User: An aspartate sits in a loop of my target, an ester cyclase from Hyphomicrobiales, where a nanobody is modelled to dock. What surrounds it?

Target: MSPTEVRDFAQRLMREVWEPYDHTALARFYHPDMIGHHRAQTLTLDDVRSRLQWDVQNFGASSYDIRDIVADEDKFAIRFIFSCSLLKAGTAFRTEVTYFYHLRDGRISAFWLLSDTDFDYRQHPE

Starting nanobody: EVQLVESGGGVVQPGGSLRLSCVASRILIEKLVIAWYRQTPGNQRDWLATINTYGGTRYADSVKGRFTVSRDNAKNTVYLQMNSLRPEDTALYYCRDMIKTYWGQGTLVTVSS

A model of the two together, with the target as the first chain:
């Protein structure tokens, strides 16, 4: 893919998967065997699906304020400010997030997630 | 069997308003996360807005400030209030349960200049 096409992919990923929390769109953007990385943990596509399913039920108002996208032919990084309310806890939450994504055959094969907080507001899904 | 039925579509001039309804059967709508999508022929359905079980709402940038999603539990209904309509808002509008991913049948909105 060209860098312009990769940038479009990144924007569509946010619009079609993450902003609506739509786990049914995952197959259009992710390989089934993709590996995610967050801290010392690896994440499968099933883990990503579970996070979206939790998010759709538990976040009140939320927003993604995209600050930067850096795109190459087979990879991109995206930096955004995520804000939400946690209706069960009655609190607001704001964090800066960076993802680094690898693409293979036009779909995500790996990602590395960095956020500026240690707190896991989703609680452990296990 | 659970069904979602959209209504309230029609023809309106640019700058006009419409309110769409999404009525649930066989389940309380307050237990659902309801989203609105729209679709033009040959394209994927575009997400517009969501209201969750706690009343929290989210909007796509393309409709923020013009569209408002709301819920009336007594009528088992979710609404999409559409203001300042533009020709590009012409589409088939769907409500969707985001938990079990059921779709309604759609209601057509035409904004003609």
């Amino acid at each position: 893919m060209s860098p312009t096409e990769v940038r479009d992919f990144a924007q569509r990923l946010m619009r079609e998967v993450w902003e609506p929390y739509d786990h049914t769109a995952l197959a259009r953007f992710y390989h089934p065997d993709m590996i995610g990385h967050h801290r010392a943990q690896t994440l499968t596509l099933d883990d990503v699906r579970s996070r979206l399913q939790w998010d759709v039920q538990n976040f009140g108002a939320s927003s993604y304020d995209i600050r930067d996208i850096v795109a190459d032919e087979d990879k991109f990084a995206i930096r955004f400010i995520f804000s939400c309310s946690l209706l069960k806890a009655g609190t607001a939450f704001r964090t800066e997030v960076t993802y680094f994504y690898h693409l293979r055959d036009g779909r995500i094969s790996a990602f590395w997630l960095l956020s500026d907080t240690d707190f896991d507001y989703r609680q452990h899904p296990e | 069997e659970v069904q979602l039925v959209e209504s309230g579509g029609g023809v309106v001039q640019p700058g006009g308003s419409l309110r769409l309804s999404c009525v649930a059967s066989r389940i309380l709508i307050e237990k659902l996360v309801i989203a609105w999508y729209r679709q033009t022929p040959g394209n994927q359905r575009d997400w517009l807005a969501t209201i969750n079980t706690y009343g929290g709402t989210r909007y796509a940038d393309s409709v923020k400030g013009r569209f408002t999603v709301s819920r009336d539990n007594a009528k088992n209904t979710v609404y999409l209030q559409m203001n300042s309509l533009r020709p590009e808002d012409t589409a088939l509008y769907y409500c969707r349960d985001m938990i079990k991913t059921y779709w309604g049948q759609g209601t057509l909105v035409t904004v003609s200049s």

Reply: That is Asp22, numbering each chain sequentially rather than by an antibody scheme. It lies in the target stretch from Glu19 to Thr24, and the site also spans Val56 to Ser62 and Leu87. Every structure and effect on binding here is a computed judgement, not a measurement.

User: Does N52F+I99A impair binding?

Reply: Yes, predicted binding is severely impaired. In the parent sequence, the best design so far, CDR2's Asn52 hydrogen-bonds to the target's Phe59 backbone, and CDR3's Ile99 rests against its Gln57. Phenylalanine cannot make that bond and alanine has less reach. The variant has no reliable pose, and either substitution could be responsible.

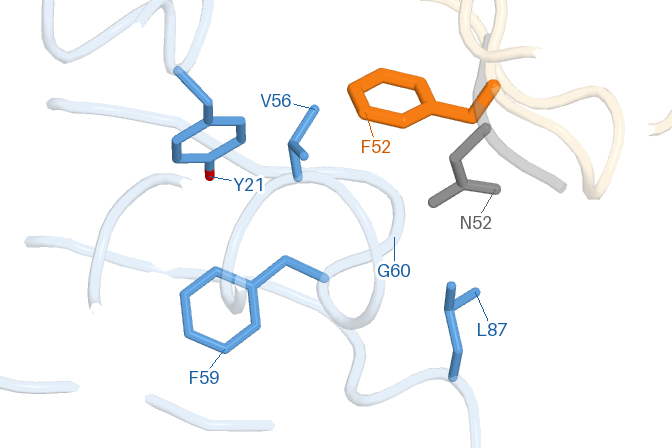
N52F near target Phe59 and Gly60, with the old side chain gray, the new one orange and target residues blue. In every panel, a dashed line is a polar contact in that particular model; the text goes by what most predictions agree on, which may be fewer bonds.

User: How does Y54D+G56A affect the favourability of binding?

Reply: It is predicted to go up, so this becomes the parent sequence. In CDR2, Asp54 keeps tyrosine's contact with target Leu87. Gly56 only grazed Gly60 and Leu87, whereas Ala56 sits against the target's Gly60 and Ala61. The added methyl may fill a gap, though the substitutions share the credit.

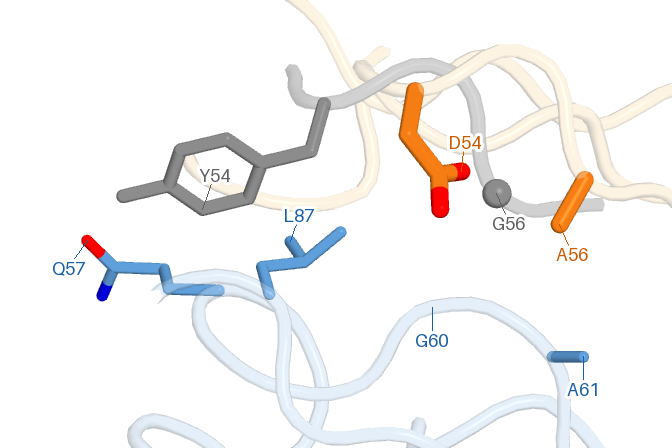
Y54D+G56A near target Gly60, Ala61 and Leu87.

User: Is D54G+R58Y harmful or helpful to the complex?

Reply: Very harmful, by prediction, with no dependable pose. Asp54 touched target Leu87, while CDR2's Arg58 bonded to the Glu19 backbone and lay against Tyr21 and Ser62. Glycine has no side chain to offer, and tyrosine probably cannot copy arginine's flexible reach.

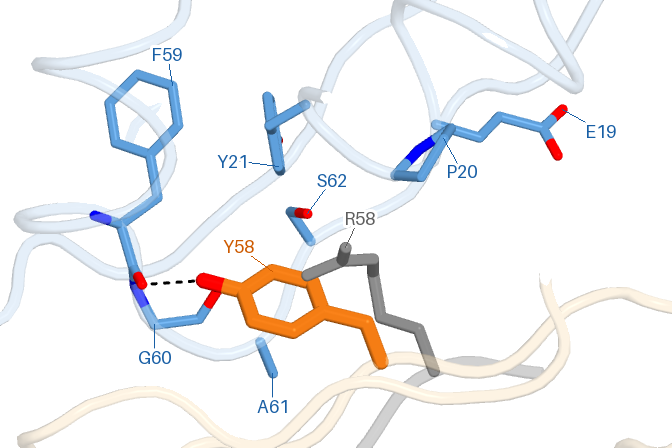
R58Y near target Glu19, Tyr21 and Ser62.

User: Can you help me understand how D54S+R96N affects recognition?

Reply: Predicted recognition suffers greatly, and docking becomes uncertain. Besides shortening the side chain beside target Leu87, this removes CDR3's Arg96, which forms a salt bridge with Asp22 and a hydrogen bond to Thr24. Short, neutral asparagine cannot replace that charge pairing.

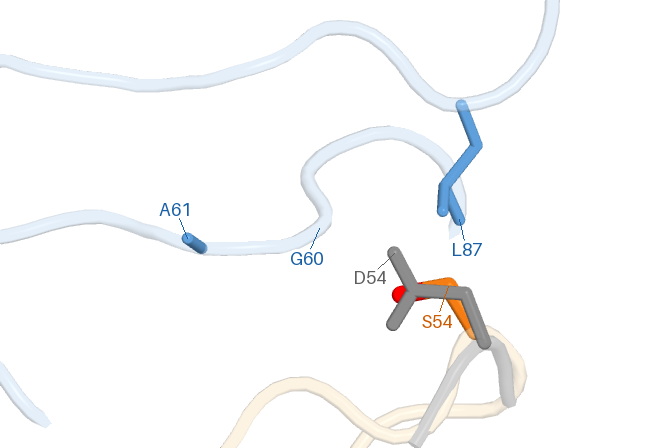
D54S laid onto the parent's pose, near target Ala61 and Leu87.

User: Does D54V+R58M weaken binding?

Reply: Yes, sharply in the prediction. Val54 only brushes target Leu87. Met58 touches Tyr21 and Val56 but loses arginine's bond to the Glu19 backbone, suggesting that greasy length is insufficient. In the nanobody framework, Tyr37 gains a bond to target Asp22, while Gln44 leaves Arg28.

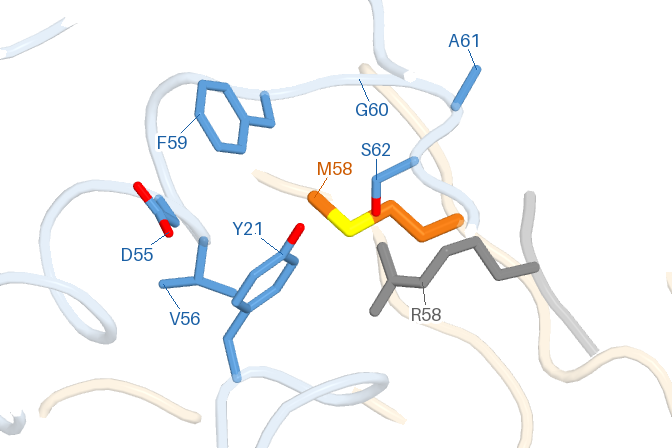
R58M near target Tyr21, Val56 and Ser62.

User: What does M98Y+T101Q do to binding energetics?

Reply: Binding is computed to be less favourable. In CDR3, Met98 lay against target Pro20 and Asp22. Tyr98 bonds to the Pro20 backbone and His23 and touches Asp22 and Val56, while Gln101 keeps threonine's Thr24 contact but loses His23. Meanwhile, the nanobody's Asn52 trades Phe59 for the Val56 and Gln57 backbones, and Asp54 leaves Leu87. Accommodating the ring may cost more than its bonds repay.

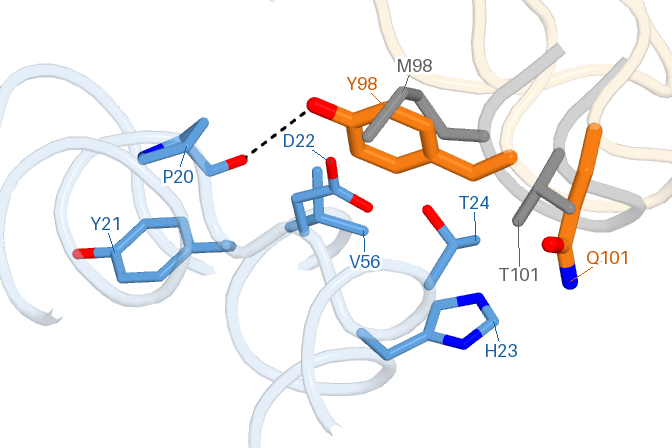
M98Y+T101Q near target Pro20, Asp22, His23 and Thr24, with the old binder laid onto the new pose.

User: Does V33Q+N52F help or harm the complex?

Reply: It is predicted to do great harm, leaving no settled pose. CDR1's Val33 only skimmed target Val56, a nonpolar neighbour that may suit glutamine poorly. Phe52 again removes asparagine's backbone bonds, which in this parent reach Phe59 and Gly60.

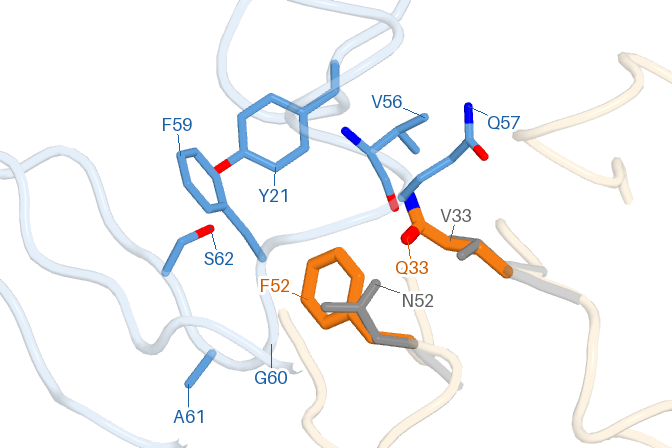
N52F+V33Q laid onto the parent's pose, near target Val56, Phe59 and Gly60.

User: How well is the target recognised with A56T+T101R?

Reply: Less well, the modelling says. Thr56 bonds to the target's Ala61 backbone but loses alanine's Gly60 contact. Arg101 still touches His23 and Thr24, adding a salt bridge to Asp22 and bonds to His23 and the Tyr21 backbone. However, the nanobody's Met98 leaves Asp22 and Asn52 loses its Phe59 bond, so the new contacts may displace useful ones.

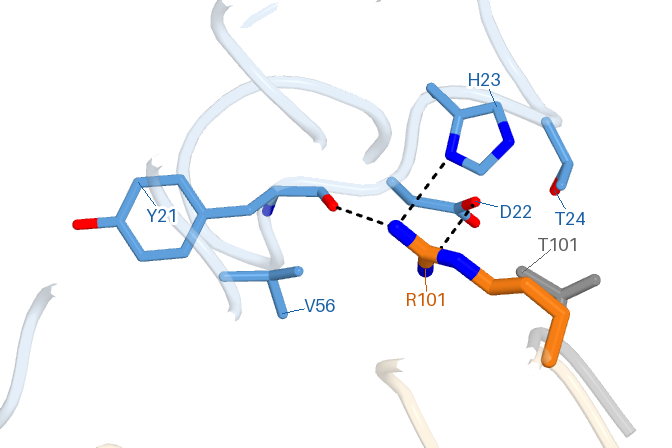
T101R near target Tyr21, Asp22, His23 and Thr24.

User: Is binding impaired by N52R+R96F?

Reply: Yes, heavily in the prediction, with no credible pose. Arginine may be too long for Asn52's bonds to the target's Phe59 and Gly60, and phenylalanine offers neither charge for Asp22 nor a hydrogen bond for Thr24.

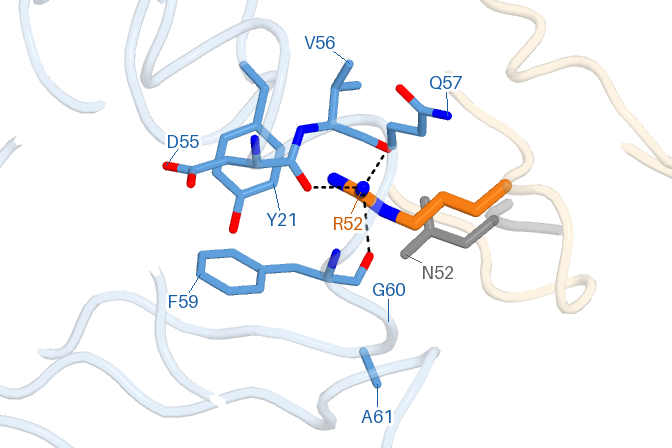
N52R near target Phe59 and Gly60.

User: Which way does N52G+I99P move the favourability of binding?

Reply: Down, by prediction. Pro99 keeps isoleucine's contact with target Gln57, but Gly52 makes no lasting contact, giving up the Phe59 and Gly60 bonds. A pose survives, hinting that removing this side chain is less disruptive than enlarging it.

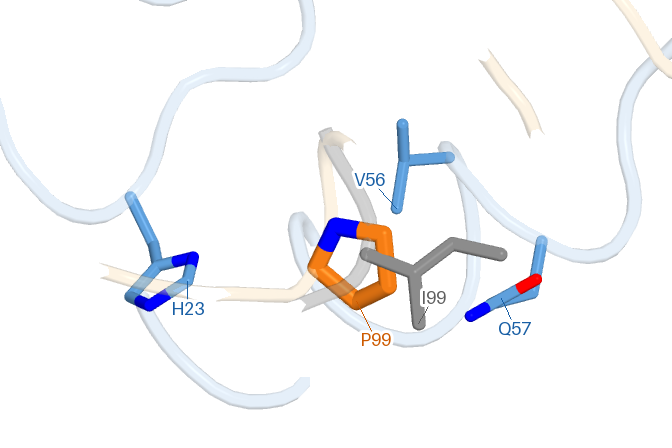
I99P near target His23, Val56 and Gln57.

User: Is D54H+R58Y helpful or harmful?

Reply: Strongly harmful in the model, which cannot place the nanobody reliably. Histidine replaces the aspartate beside target Leu87, and tyrosine again displaces the arginine bonded to Glu19. Since the starting design accommodates a ring at 54, losing Arg58 seems the likelier cause.

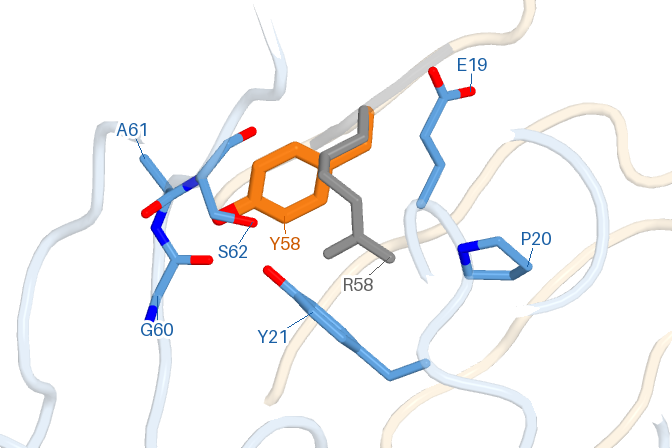
R58Y laid onto the parent's pose, near target Glu19, Tyr21 and Ser62.

User: I wonder how R96S+I99S affects recognition.

Reply: Predicted recognition falls steeply, with no trustworthy pose. Serine lacks Arg96's charge and reach toward target Asp22 and Thr24, and offers less surface than Ile99 did against Gln57.

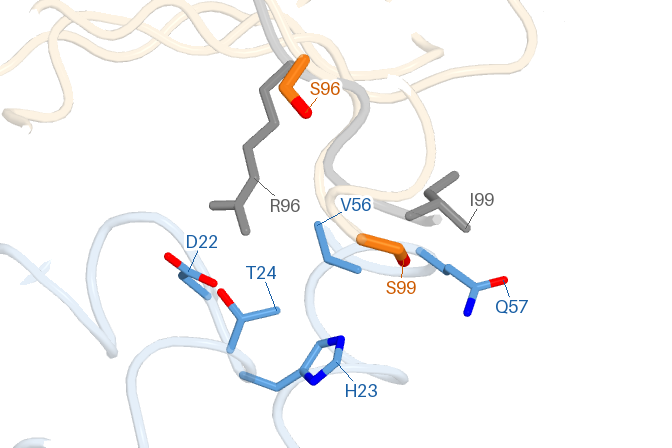
I99S+R96S laid onto the parent's pose, near target Asp22, Thr24 and Gln57.

User: Does N52L+M98Y impair binding?

Reply: Yes, a large loss is predicted, and docking is unresolved. Leucine resembles asparagine in shape, but its side chain cannot bond to the target's Phe59 and Gly60. Tyrosine replaces methionine beside Pro20 and Asp22, but an earlier Tyr98 variant kept a pose, casting suspicion on Leu52.

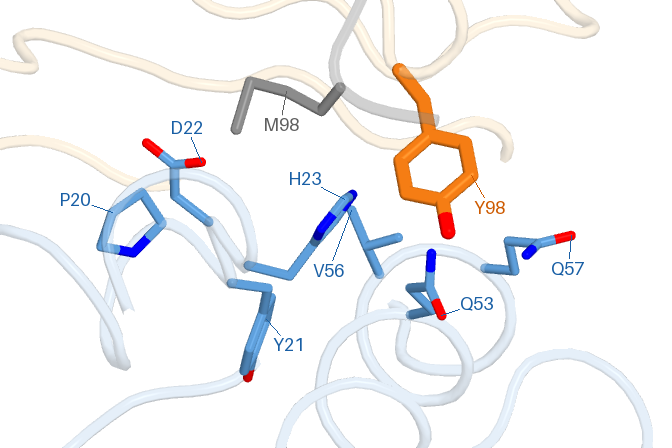
M98Y laid onto the parent's pose, near target Pro20, Asp22 and His23.

User: How is the favourability of binding affected by D54Y+R96T?

Reply: It drops greatly in the prediction, with no convincing pose. Tyr54 restores the starting residue beside target Leu87, so the stronger suspect is Thr96, which cannot form arginine's salt bridge to Asp22.

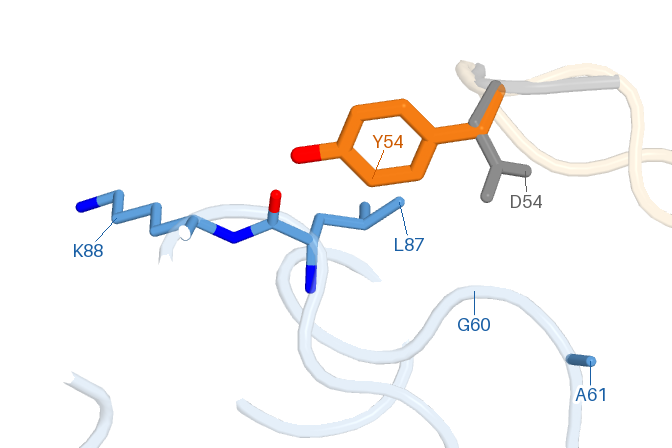
D54Y laid onto the parent's pose, near target Leu87 and Lys88.

User: Is V33I+A56L harmful or helpful?

Reply: Helpful, by prediction, and it becomes the parent sequence. Where valine grazed target Val56, Ile33 nestles against Val56 and Gln57. Leu56 exchanges alanine's Gly60 and Ala61 contacts for Leu87. The pose shifts: the nanobody's Asn52 leaves Phe59, Asp54 leaves Leu87, and both join Thr53 in hydrogen-bonding to Gln57. Fuller hydrophobic packing plausibly supports this arrangement, though neither substitution is isolated.

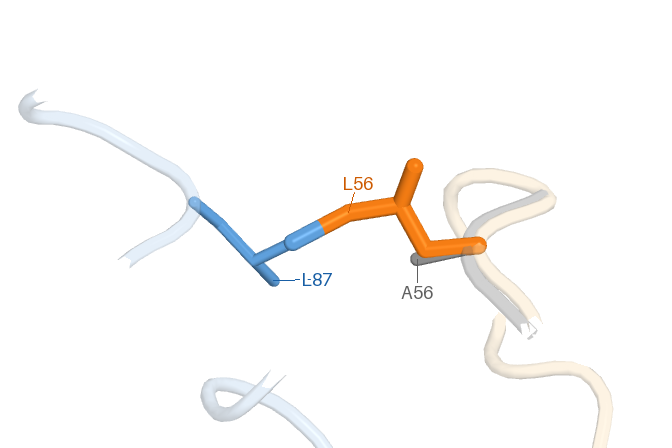
A56L near target Leu87, with the old binder laid onto the new pose.

User: What is the effect of T53I+D54L on recognition?

Reply: Recognition is expected to suffer. Thr53 and Asp54 both hydrogen-bonded to target Gln57. Ile53 has no stable contact, Leu54 turns to Leu87, and Asn52 also loses Gln57. That glutamine apparently prefers polar partners, so the parent sequence stays.

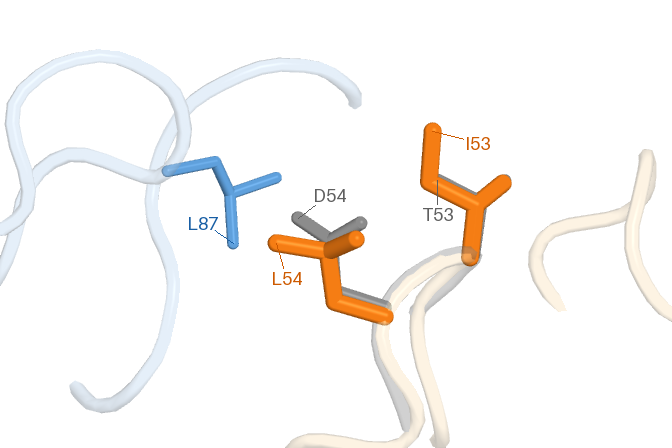
D54L+T53I near target Leu87, with the old binder laid onto the new pose.

User: Which design is best overall?

Reply: The one carrying V33I+Y54D+G56L. It is predicted to bind better than the start, and its interface is modelled with confidence.

Final nanobody: EVQLVESGGGVVQPGGSLRLSCVASRILIEKLIIAWYRQTPGNQRDWLATINTDGLTRYADSVKGRFTVSRDNAKNTVYLQMNSLRPEDTALYYCRDMIKTYWGQGTLVTVSS

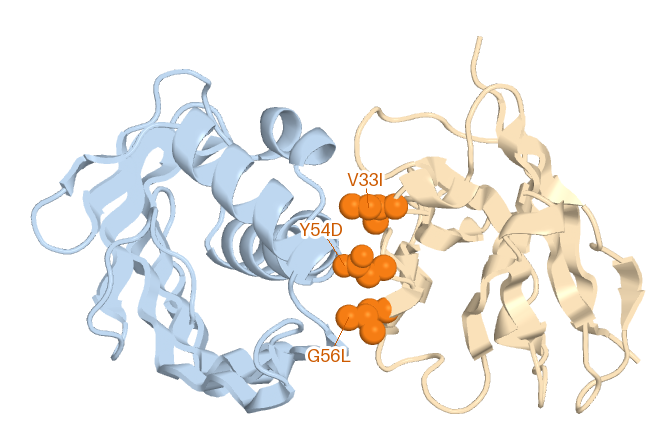
The final complex, with the target pale blue, the nanobody pale orange and side chains differing from the start as orange spheres.

User: What does this target want from a binder?

Reply: The predictions favour arginine at nanobody position 96 for target Asp22 and Thr24, and at 58 for the Glu19 and Pro20 backbone. They favour small polar side chains around target Gln57, supplied by Asn52, Thr53 and Asp54. Hydrophobic packing comes from Ile33 on Val56, Leu56 on Leu87, and Trp47 and Met98 on Pro20, while framework Asp46 pairs with target Arg15.

They disfavour replacing Asn52, Arg58 or Arg96, making 53 and 54 greasy together, and enlarging 98 or 101 just to add polar contacts. Because the substitutions come in pairs, each single-position preference remains an inference.